Biochemist: The target is a DUF3572 domain-containing protein from Alphaproteobacteria, possibly just one domain, and the binder is an antibody Fv.

Target: MREQGRARDNGPCMVRPDPAPDPETLALMALAYIAGDSDLLERFLALSGLDLEGLKARAQDPNLLGAILDFLLAHEPDLMAFASHSQVLPESIAAARRKLPGAAIID

Starting design: VH: QVQLQQSGAELVKPGASVKLSCKASGYTFTIFYMYWVKQRPGQGLEWIGEIDPKNGETNFNEKFKSKATLTVDKSSSTAYMQLSSLTSEDSAVYYCTRHLFLAYWGQGTLVTVSA VL: DIQMTQSPASLSVSVGETVTITCRASENIIIFLAWYQQKQGKSPQLLVYAGNNLADGVPSRFSGSGSGTQYSLKINSLQSEDFGSYYCQHDLKSPVTFGGGTKLEIK

This is the structural model for those sequences.
Amino acid sequence: MREQGRARDNGPCMVRPDPAPDPETLALMALAYIAGDSDLLERFLALSGLDLEGLKARAQDPNLLGAILDFLLAHEPDLMAFASHSQVLPESIAAARRKLPGAAIID
Amino acid sequence: QVQLQQSGAELVKPGASVKLSCKASGYTFTIFYMYWVKQRPGQGLEWIGEIDPKNGETNFNEKFKSKATLTVDKSSSTAYMQLSSLTSEDSAVYYCTRHLFLAYWGQGTLVTVSA
Amino acid sequence: DIQMTQSPASLSVSVGETVTITCRASENIIIFLAWYQQKQGKSPQLLVYAGNNLADGVPSRFSGSGSGTQYSLKINSLQSEDFGSYYCQHDLKSPVTFGGGTKLEIK
């Protein structure tokens, strides 16, 4: 069901990847993933210069949400682990990043 | 491994003060807030407050603002809670726990206030 | 202050049954909702973080769901070791609050 679509024909399109979550939802899923891993959270806070109160206060700020995705996109093992955990394609994460406002690269 | 080791049980008289400790290990102490939580026997969990170990800033549940004082010692990675003017309502188990999403809890310190 | 309303307060069920515990927040808590299990005489243990993420080592019969202000913890195929107390908690902003708790007793 999550496989790429095929060349078009008249057959039914039964194999379709599920739509990726919207960019804000995907970034919140990424925040949740980072927050559940002590080492990731420590590294993100250190790189972003935020404390935990600042992170929570900005959880719906699209600029922070973009920075969260940048953090994962900057390190392929973290990106792949999140993608696997959340059952989304890594390409969908990159696409979501482009739809959020520009943020500083954290890594 | 992350560990939070709390000080031992306390038996104290009404009106006294007690200072509880929570020694942290296995992570960078100054990055994560420390929470303190109260649980009276057979009752639920109540958040007392938090302290940012980096700068010592605190936030409290209003109910506990005049009861509890939170401090840290960065050099020993230890958080402290002092409870003042103790009454029987302060008899409870007190936990320290590390923010965010409280995956790490101390073992709890039983405080018994008895005449 | 954000109020967490948890129900039911107690529940008596048989091994093998499915249990649902609910928690309502008085405001949108974004992703800052967690569930804890506490066995008598022990510290609370994290079950679910950020609404629907299982903590490490938690059996897959546990699941969290919900968003915004409405959240549920579900235990499928209840086991005898699942008895104890369950708490929801928001961690969006100070003051942090817990739900009133649910005591789960095995019939």

Where is the site?

Structural biologist: On a mostly helical surface running from target Leu28 to Gln60, plus His85. Numbering is sequential along each chain, not a standard antibody scheme. Every structure and binding change here comes from computational modelling of the interface, not from measurement. Each variant is compared with the reference, the best design so far.

Biochemist: What comes of heavy-chain phenylalanine 32 to leucine with light-chain phenylalanine 32 to glycine?

Structural biologist: Predicted affinity falls sharply, and no reliable pose emerges. The heavy-chain ring in CDR-H1 lies against target Leu41, Glu42 and Leu52, the light-chain ring in CDR-L1 against Lys56 and Ala59. Losing either packing surface could be responsible.

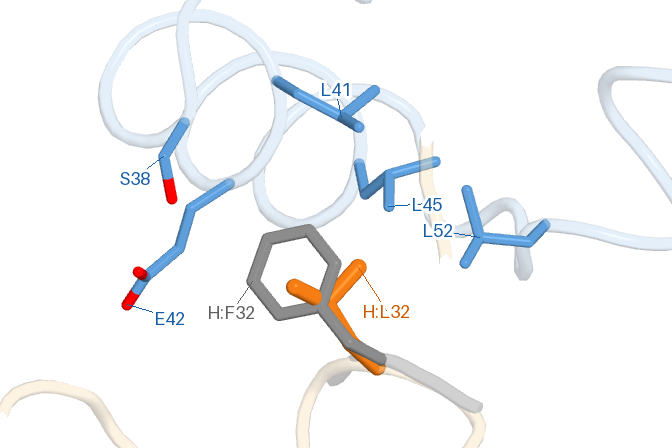
Heavy-chain phenylalanine 32 to leucine, overlaid on the reference pose near target Leu41, Glu42 and Leu52, with the old side chain gray, the new orange and target residues blue. Here and below, any dashes link polar atoms that lie close in one sampled model; the text follows the consensus of the predictions, so the two can differ.

Biochemist: And heavy-chain tyrosine 35 to isoleucine and leucine 100 to proline, with light-chain asparagine 53 to serine?

Structural biologist: This variant is predicted to bind far worse, with its placement uncertain. In the reference, these residues respectively graze target Lys56, contact Ala35 and hydrogen-bond to His85. Proline might distort CDR-H3, but the edits can't be separated.

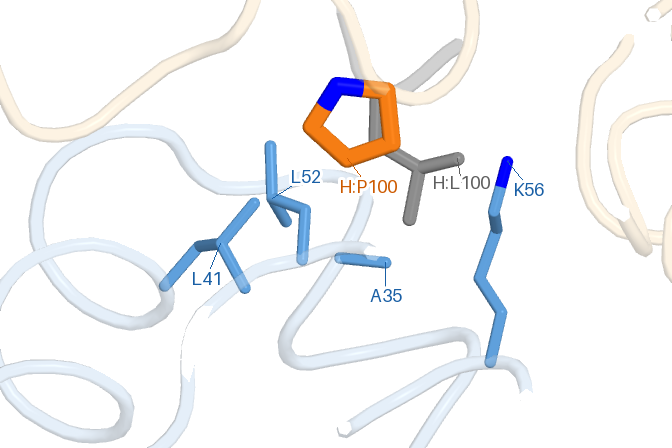
Heavy-chain leucine 100 to proline, overlaid on the reference pose near target Ala35.

Biochemist: Light-chain aspartate 91 to tyrosine?

Structural biologist: That alone is predicted to impair binding severely, leaving no dependable pose. This CDR-L3 aspartate holds target Lys56 by a salt bridge and a backbone hydrogen bond. A bulky neutral ring cannot pair charges, which probably explains the loss.

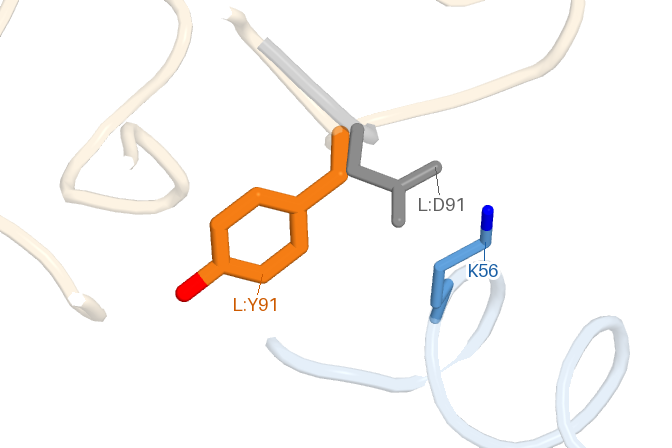
Light-chain aspartate 91 to tyrosine, overlaid on the reference pose beside target Lys56.

Biochemist: What about heavy-chain asparagine 59 to glutamate, with light-chain isoleucine 30 to glutamine and tyrosine 49 to serine?

Structural biologist: Predicted binding is greatly reduced, and the docking is uncertain. Heavy-chain Asn59 has no stable contact, but light-chain Ile30 meets target Leu28 and Gln60, and the framework Tyr49 covers Gly36. Polar replacements may forfeit that packing.

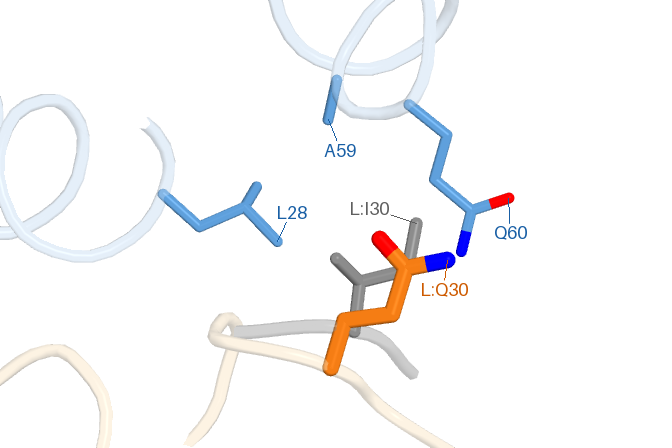
Light-chain isoleucine 30 to glutamine, near target Leu28 and Gln60.

Biochemist: Heavy-chain phenylalanine 101 to leucine, with light-chain aspartate 91 to asparagine?

Structural biologist: Predicted affinity drops steeply, again without a trustworthy pose. Asparagine keeps aspartate's shape but lacks the charge for target Lys56. That fits a need for the salt bridge, though the ring against target Ala35 goes too.

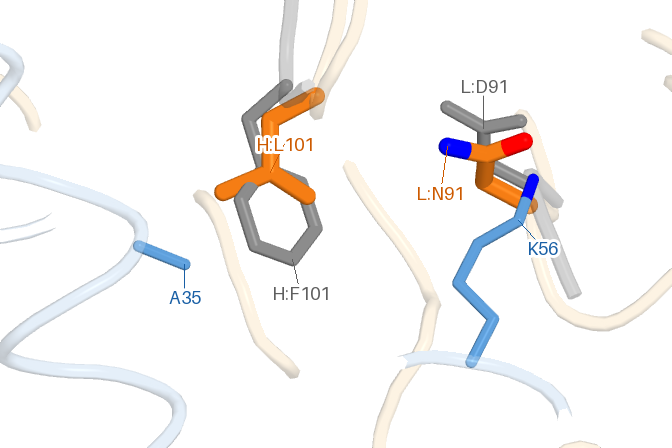
Heavy-chain phenylalanine 101 to leucine and light-chain aspartate 91 to asparagine, overlaid on the reference pose near target Ala35 and Lys56.

Biochemist: How about heavy-chain histidine 99 to methionine with light-chain isoleucine 30 to valine?

Structural biologist: The pair is predicted to bind better and becomes the reference. Methionine keeps histidine's contact with target Leu52 but loses its packing and hydrogen bond with Lys56. Valine keeps Gln60 and releases Leu28. Methionine may suit the greasy leucine, but these losses don't explain a gain.

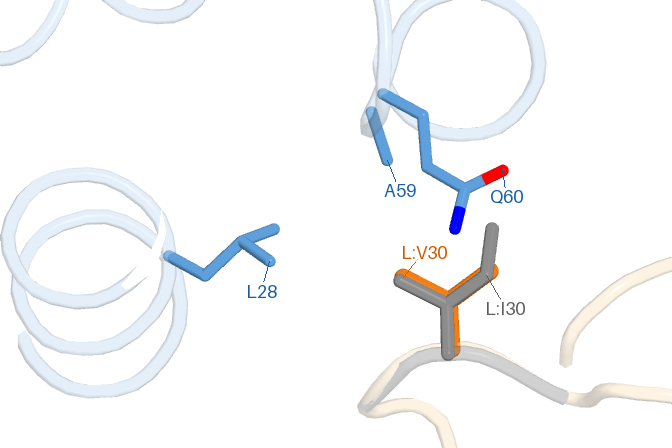
Light-chain isoleucine 30 to valine, near target Leu28 and Gln60.

Biochemist: Heavy-chain alanine 103 to methionine?

Structural biologist: Predicted binding is essentially unchanged, so the edit isn't kept. The longer CDR-H3 side chain reaches target Gly36, and heavy-chain Thr28 gains a backbone hydrogen bond to Glu42, without evident benefit.

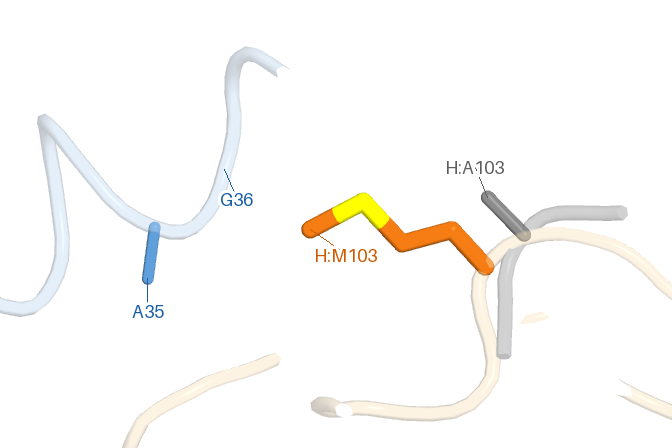
Heavy-chain alanine 103 to methionine, near target Ala35 and Gly36.

Biochemist: Heavy-chain tyrosine 33 to arginine, with light-chain isoleucine 31 to leucine?

Structural biologist: Predicted affinity falls. Arginine keeps tyrosine's contact with target Glu53 and adds a salt bridge, while heavy-chain Lys54 gains one to Asp51. But leucine retains only target Leu28, losing Leu31 and Ala32. That hydrophobic loss may outweigh the charge pairs.

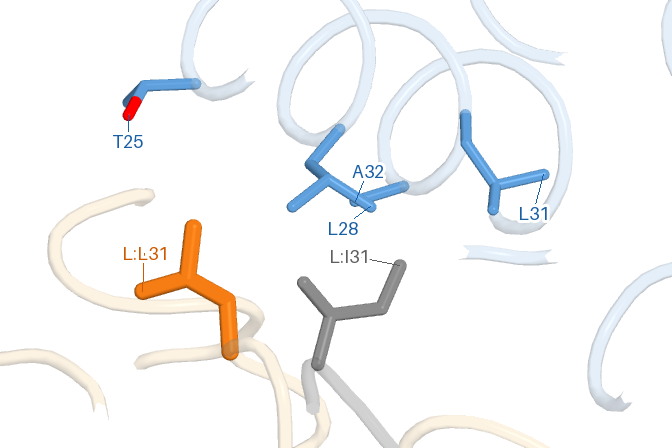
Light-chain isoleucine 31 to leucine, near target Leu28, Leu31 and Ala32.

Biochemist: And heavy-chain tyrosine 33 to glycine, with light-chain tyrosine 49 to glycine and lysine 93 to asparagine?

Structural biologist: These are predicted to impair binding. The tyrosines' contacts with target Glu53 and Gly36 vanish, as does lysine's marginal touch on Lys56. Removing two rings plausibly costs packing, though no single edit can be blamed.

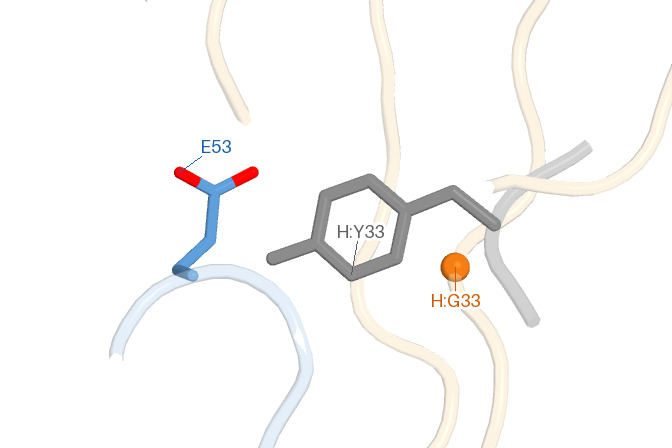
Heavy-chain tyrosine 33 to glycine, beside target Glu53.

Biochemist: Heavy-chain isoleucine 31 to alanine?

Structural biologist: It is predicted to bind worse. Both residues touch target Glu42, but a lone methyl presumably covers less of that helix.

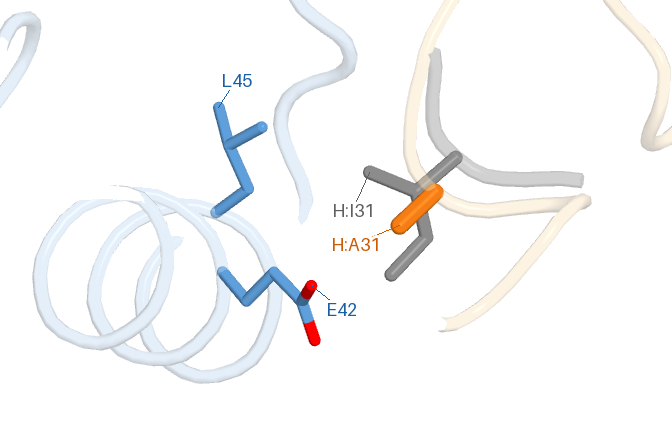
Heavy-chain isoleucine 31 to alanine, near target Glu42 and Leu45.

Biochemist: Heavy-chain phenylalanine 32 to isoleucine?

Structural biologist: Predicted binding is drastically reduced. Isoleucine still reaches target Leu41 and Leu52 but loses Glu42. Together with the earlier leucine variant, this suggests that the spot needs a broad ring and that hydrophobicity alone won't do.

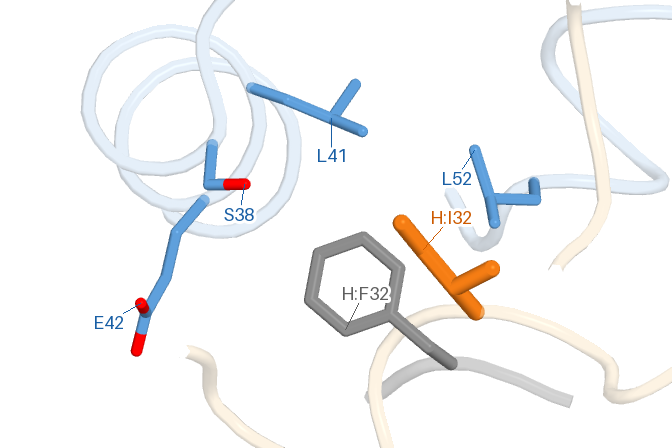
Heavy-chain phenylalanine 32 to isoleucine, near target Leu41, Glu42 and Leu52.

Biochemist: Heavy-chain tyrosine 33 to aspartate?

Structural biologist: Predicted affinity rises, making this the reference. Packing against target Glu53 gives way to a negative charge close to that same glutamate. Like charges should repel, so the contacts don't account for the result.

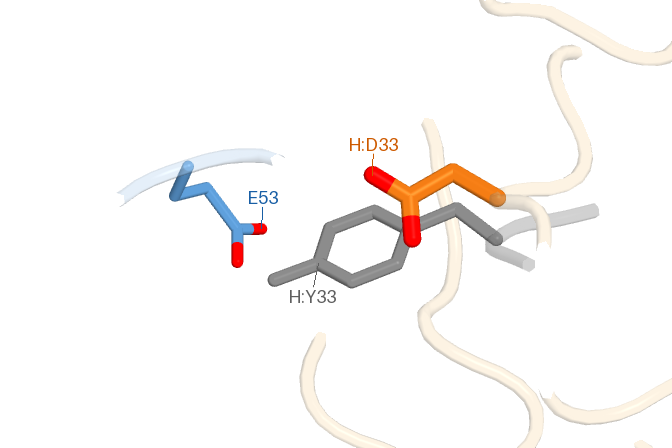
Heavy-chain tyrosine 33 to aspartate, beside target Glu53.

Biochemist: What of heavy-chain isoleucine 31 to tyrosine, with light-chain valine 30 to histidine and asparagine 53 to leucine?

Structural biologist: The combination is predicted to bind much worse and has no convincing pose. In the reference, isoleucine touches target Glu42, valine now meets both Leu28 and Gln60, and asparagine only brushes Ala32 and His85. Either new ring might fit poorly, but the cause is unresolved.

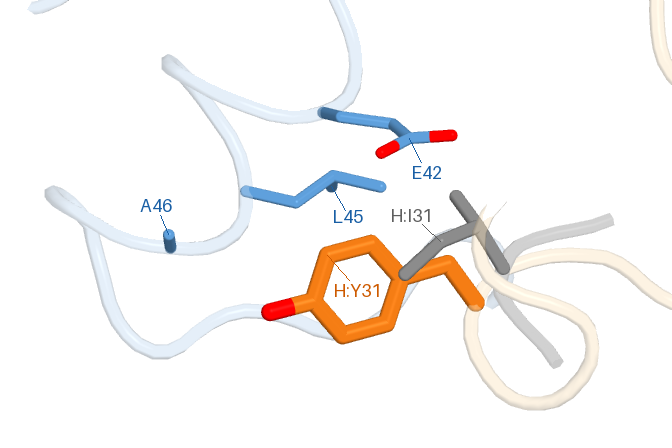
Heavy-chain isoleucine 31 to tyrosine, near target Glu42, Leu45 and Ala46.

Biochemist: Heavy-chain leucine 102 to phenylalanine, with light-chain valine 30 to isoleucine?

Structural biologist: Predicted binding is reduced. Isoleucine keeps valine's partners, whereas phenylalanine loses leucine's contact with target Gly36. Heavy-chain Phe32 gains contact with Leu52, but heavy-chain Tyr35 loses a hydrogen bond to Lys56. The ring may shift CDR-H3, though isoleucine could also contribute.

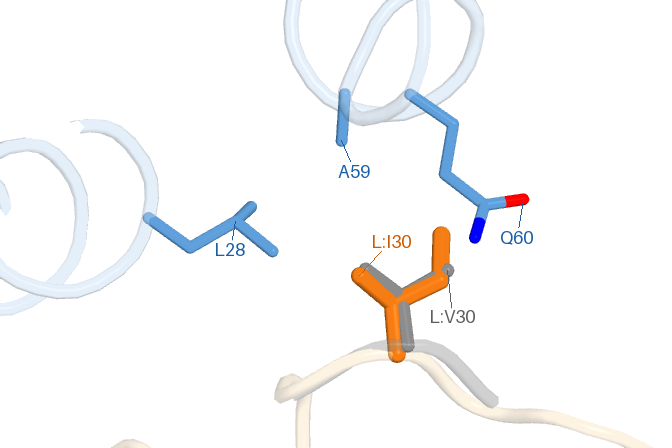
Light-chain valine 30 to isoleucine, near target Leu28 and Gln60.

Biochemist: Heavy-chain isoleucine 31 to phenylalanine and alanine 103 to methionine, with light-chain isoleucine 29 to valine?

Structural biologist: These are predicted to improve binding, and all enter the reference. Phenylalanine extends the contact from target Glu42 to Leu45 and Ala46, methionine reaches Gly36, and light-chain position 29 stays off the target. In the heavy chain, Thr28 gains a backbone hydrogen bond to target Glu42 and Phe32 picks up Glu42 and Leu52, while Phe101 and Leu102 lose Ala32 and Gly36 respectively. Methionine alone made no difference earlier, so the ring is a plausible but unproven contributor.

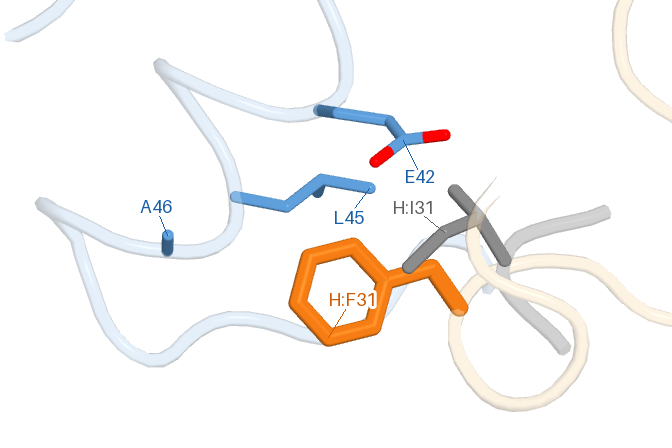
Heavy-chain isoleucine 31 to phenylalanine, near target Glu42, Leu45 and Ala46.

Biochemist: And heavy-chain threonine 28 to isoleucine, aspartate 33 to tyrosine and tyrosine 35 to phenylalanine?

Structural biologist: Predicted affinity falls. Isoleucine packs against target Glu42 and keeps the backbone hydrogen bond, but loses threonine's side-chain bond. Phenylalanine loses the bond to Lys56. The missing hydroxyls may matter, as may restoring tyrosine against Glu53, which undoes an earlier predicted gain.

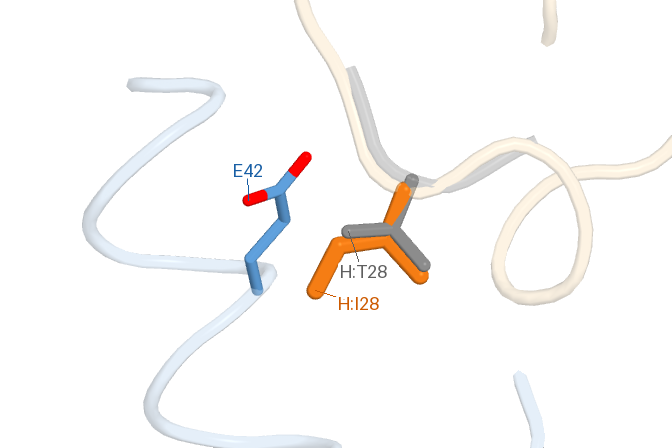
Heavy-chain threonine 28 to isoleucine, beside target Glu42.

Biochemist: Which design comes out best overall?

Structural biologist: The one carrying heavy-chain Phe31, Asp33, Met99 and Met103 with light-chain Val29 and Val30. It is predicted to bind far better than the start, with a confidently modelled interface.

Final design: VH: QVQLQQSGAELVKPGASVKLSCKASGYTFTFFDMYWVKQRPGQGLEWIGEIDPKNGETNFNEKFKSKATLTVDKSSSTAYMQLSSLTSEDSAVYYCTRMLFLMYWGQGTLVTVSA VL: DIQMTQSPASLSVSVGETVTITCRASENVVIFLAWYQQKQGKSPQLLVYAGNNLADGVPSRFSGSGSGTQYSLKINSLQSEDFGSYYCQHDLKSPVTFGGGTKLEIK

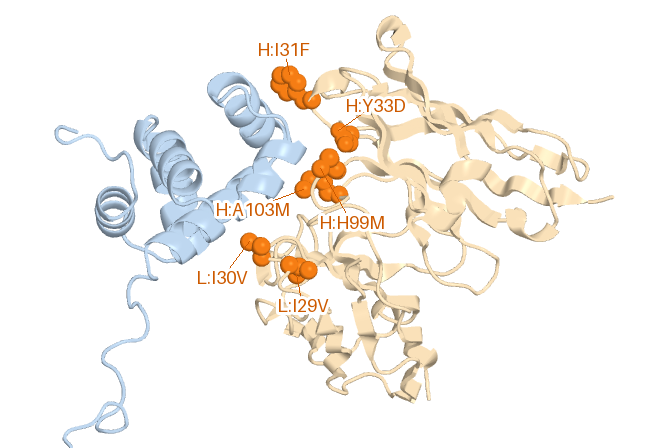
The final complex, with the target pale blue, the binder pale orange and side chains that differ from the start as orange spheres.

Biochemist: So what does this target want?

Structural biologist: The predictions most clearly favor an aromatic ring at heavy-chain 32, against target Leu41, Glu42 and Leu52, and a carboxylate at light-chain 91 for Lys56. They also favor a sizeable hydrophobic residue at heavy-chain 31 and, for unclear reasons, aspartate over tyrosine at heavy-chain 33.

More tentatively, since these edits came in groups, they favor heavy-chain Met99 against target Leu52, light-chain Val30 and Ile31 over the Leu28 patch, and hydroxyls at heavy-chain 28 and 35 for Glu42 and Lys56. The same goes for keeping the rings of heavy-chain Phe101 and light-chain Phe32 and Tyr49.

Avoid shrinking those packing residues, neutralizing light-chain Asp91, or assuming that an extra contact or salt bridge will raise predicted affinity.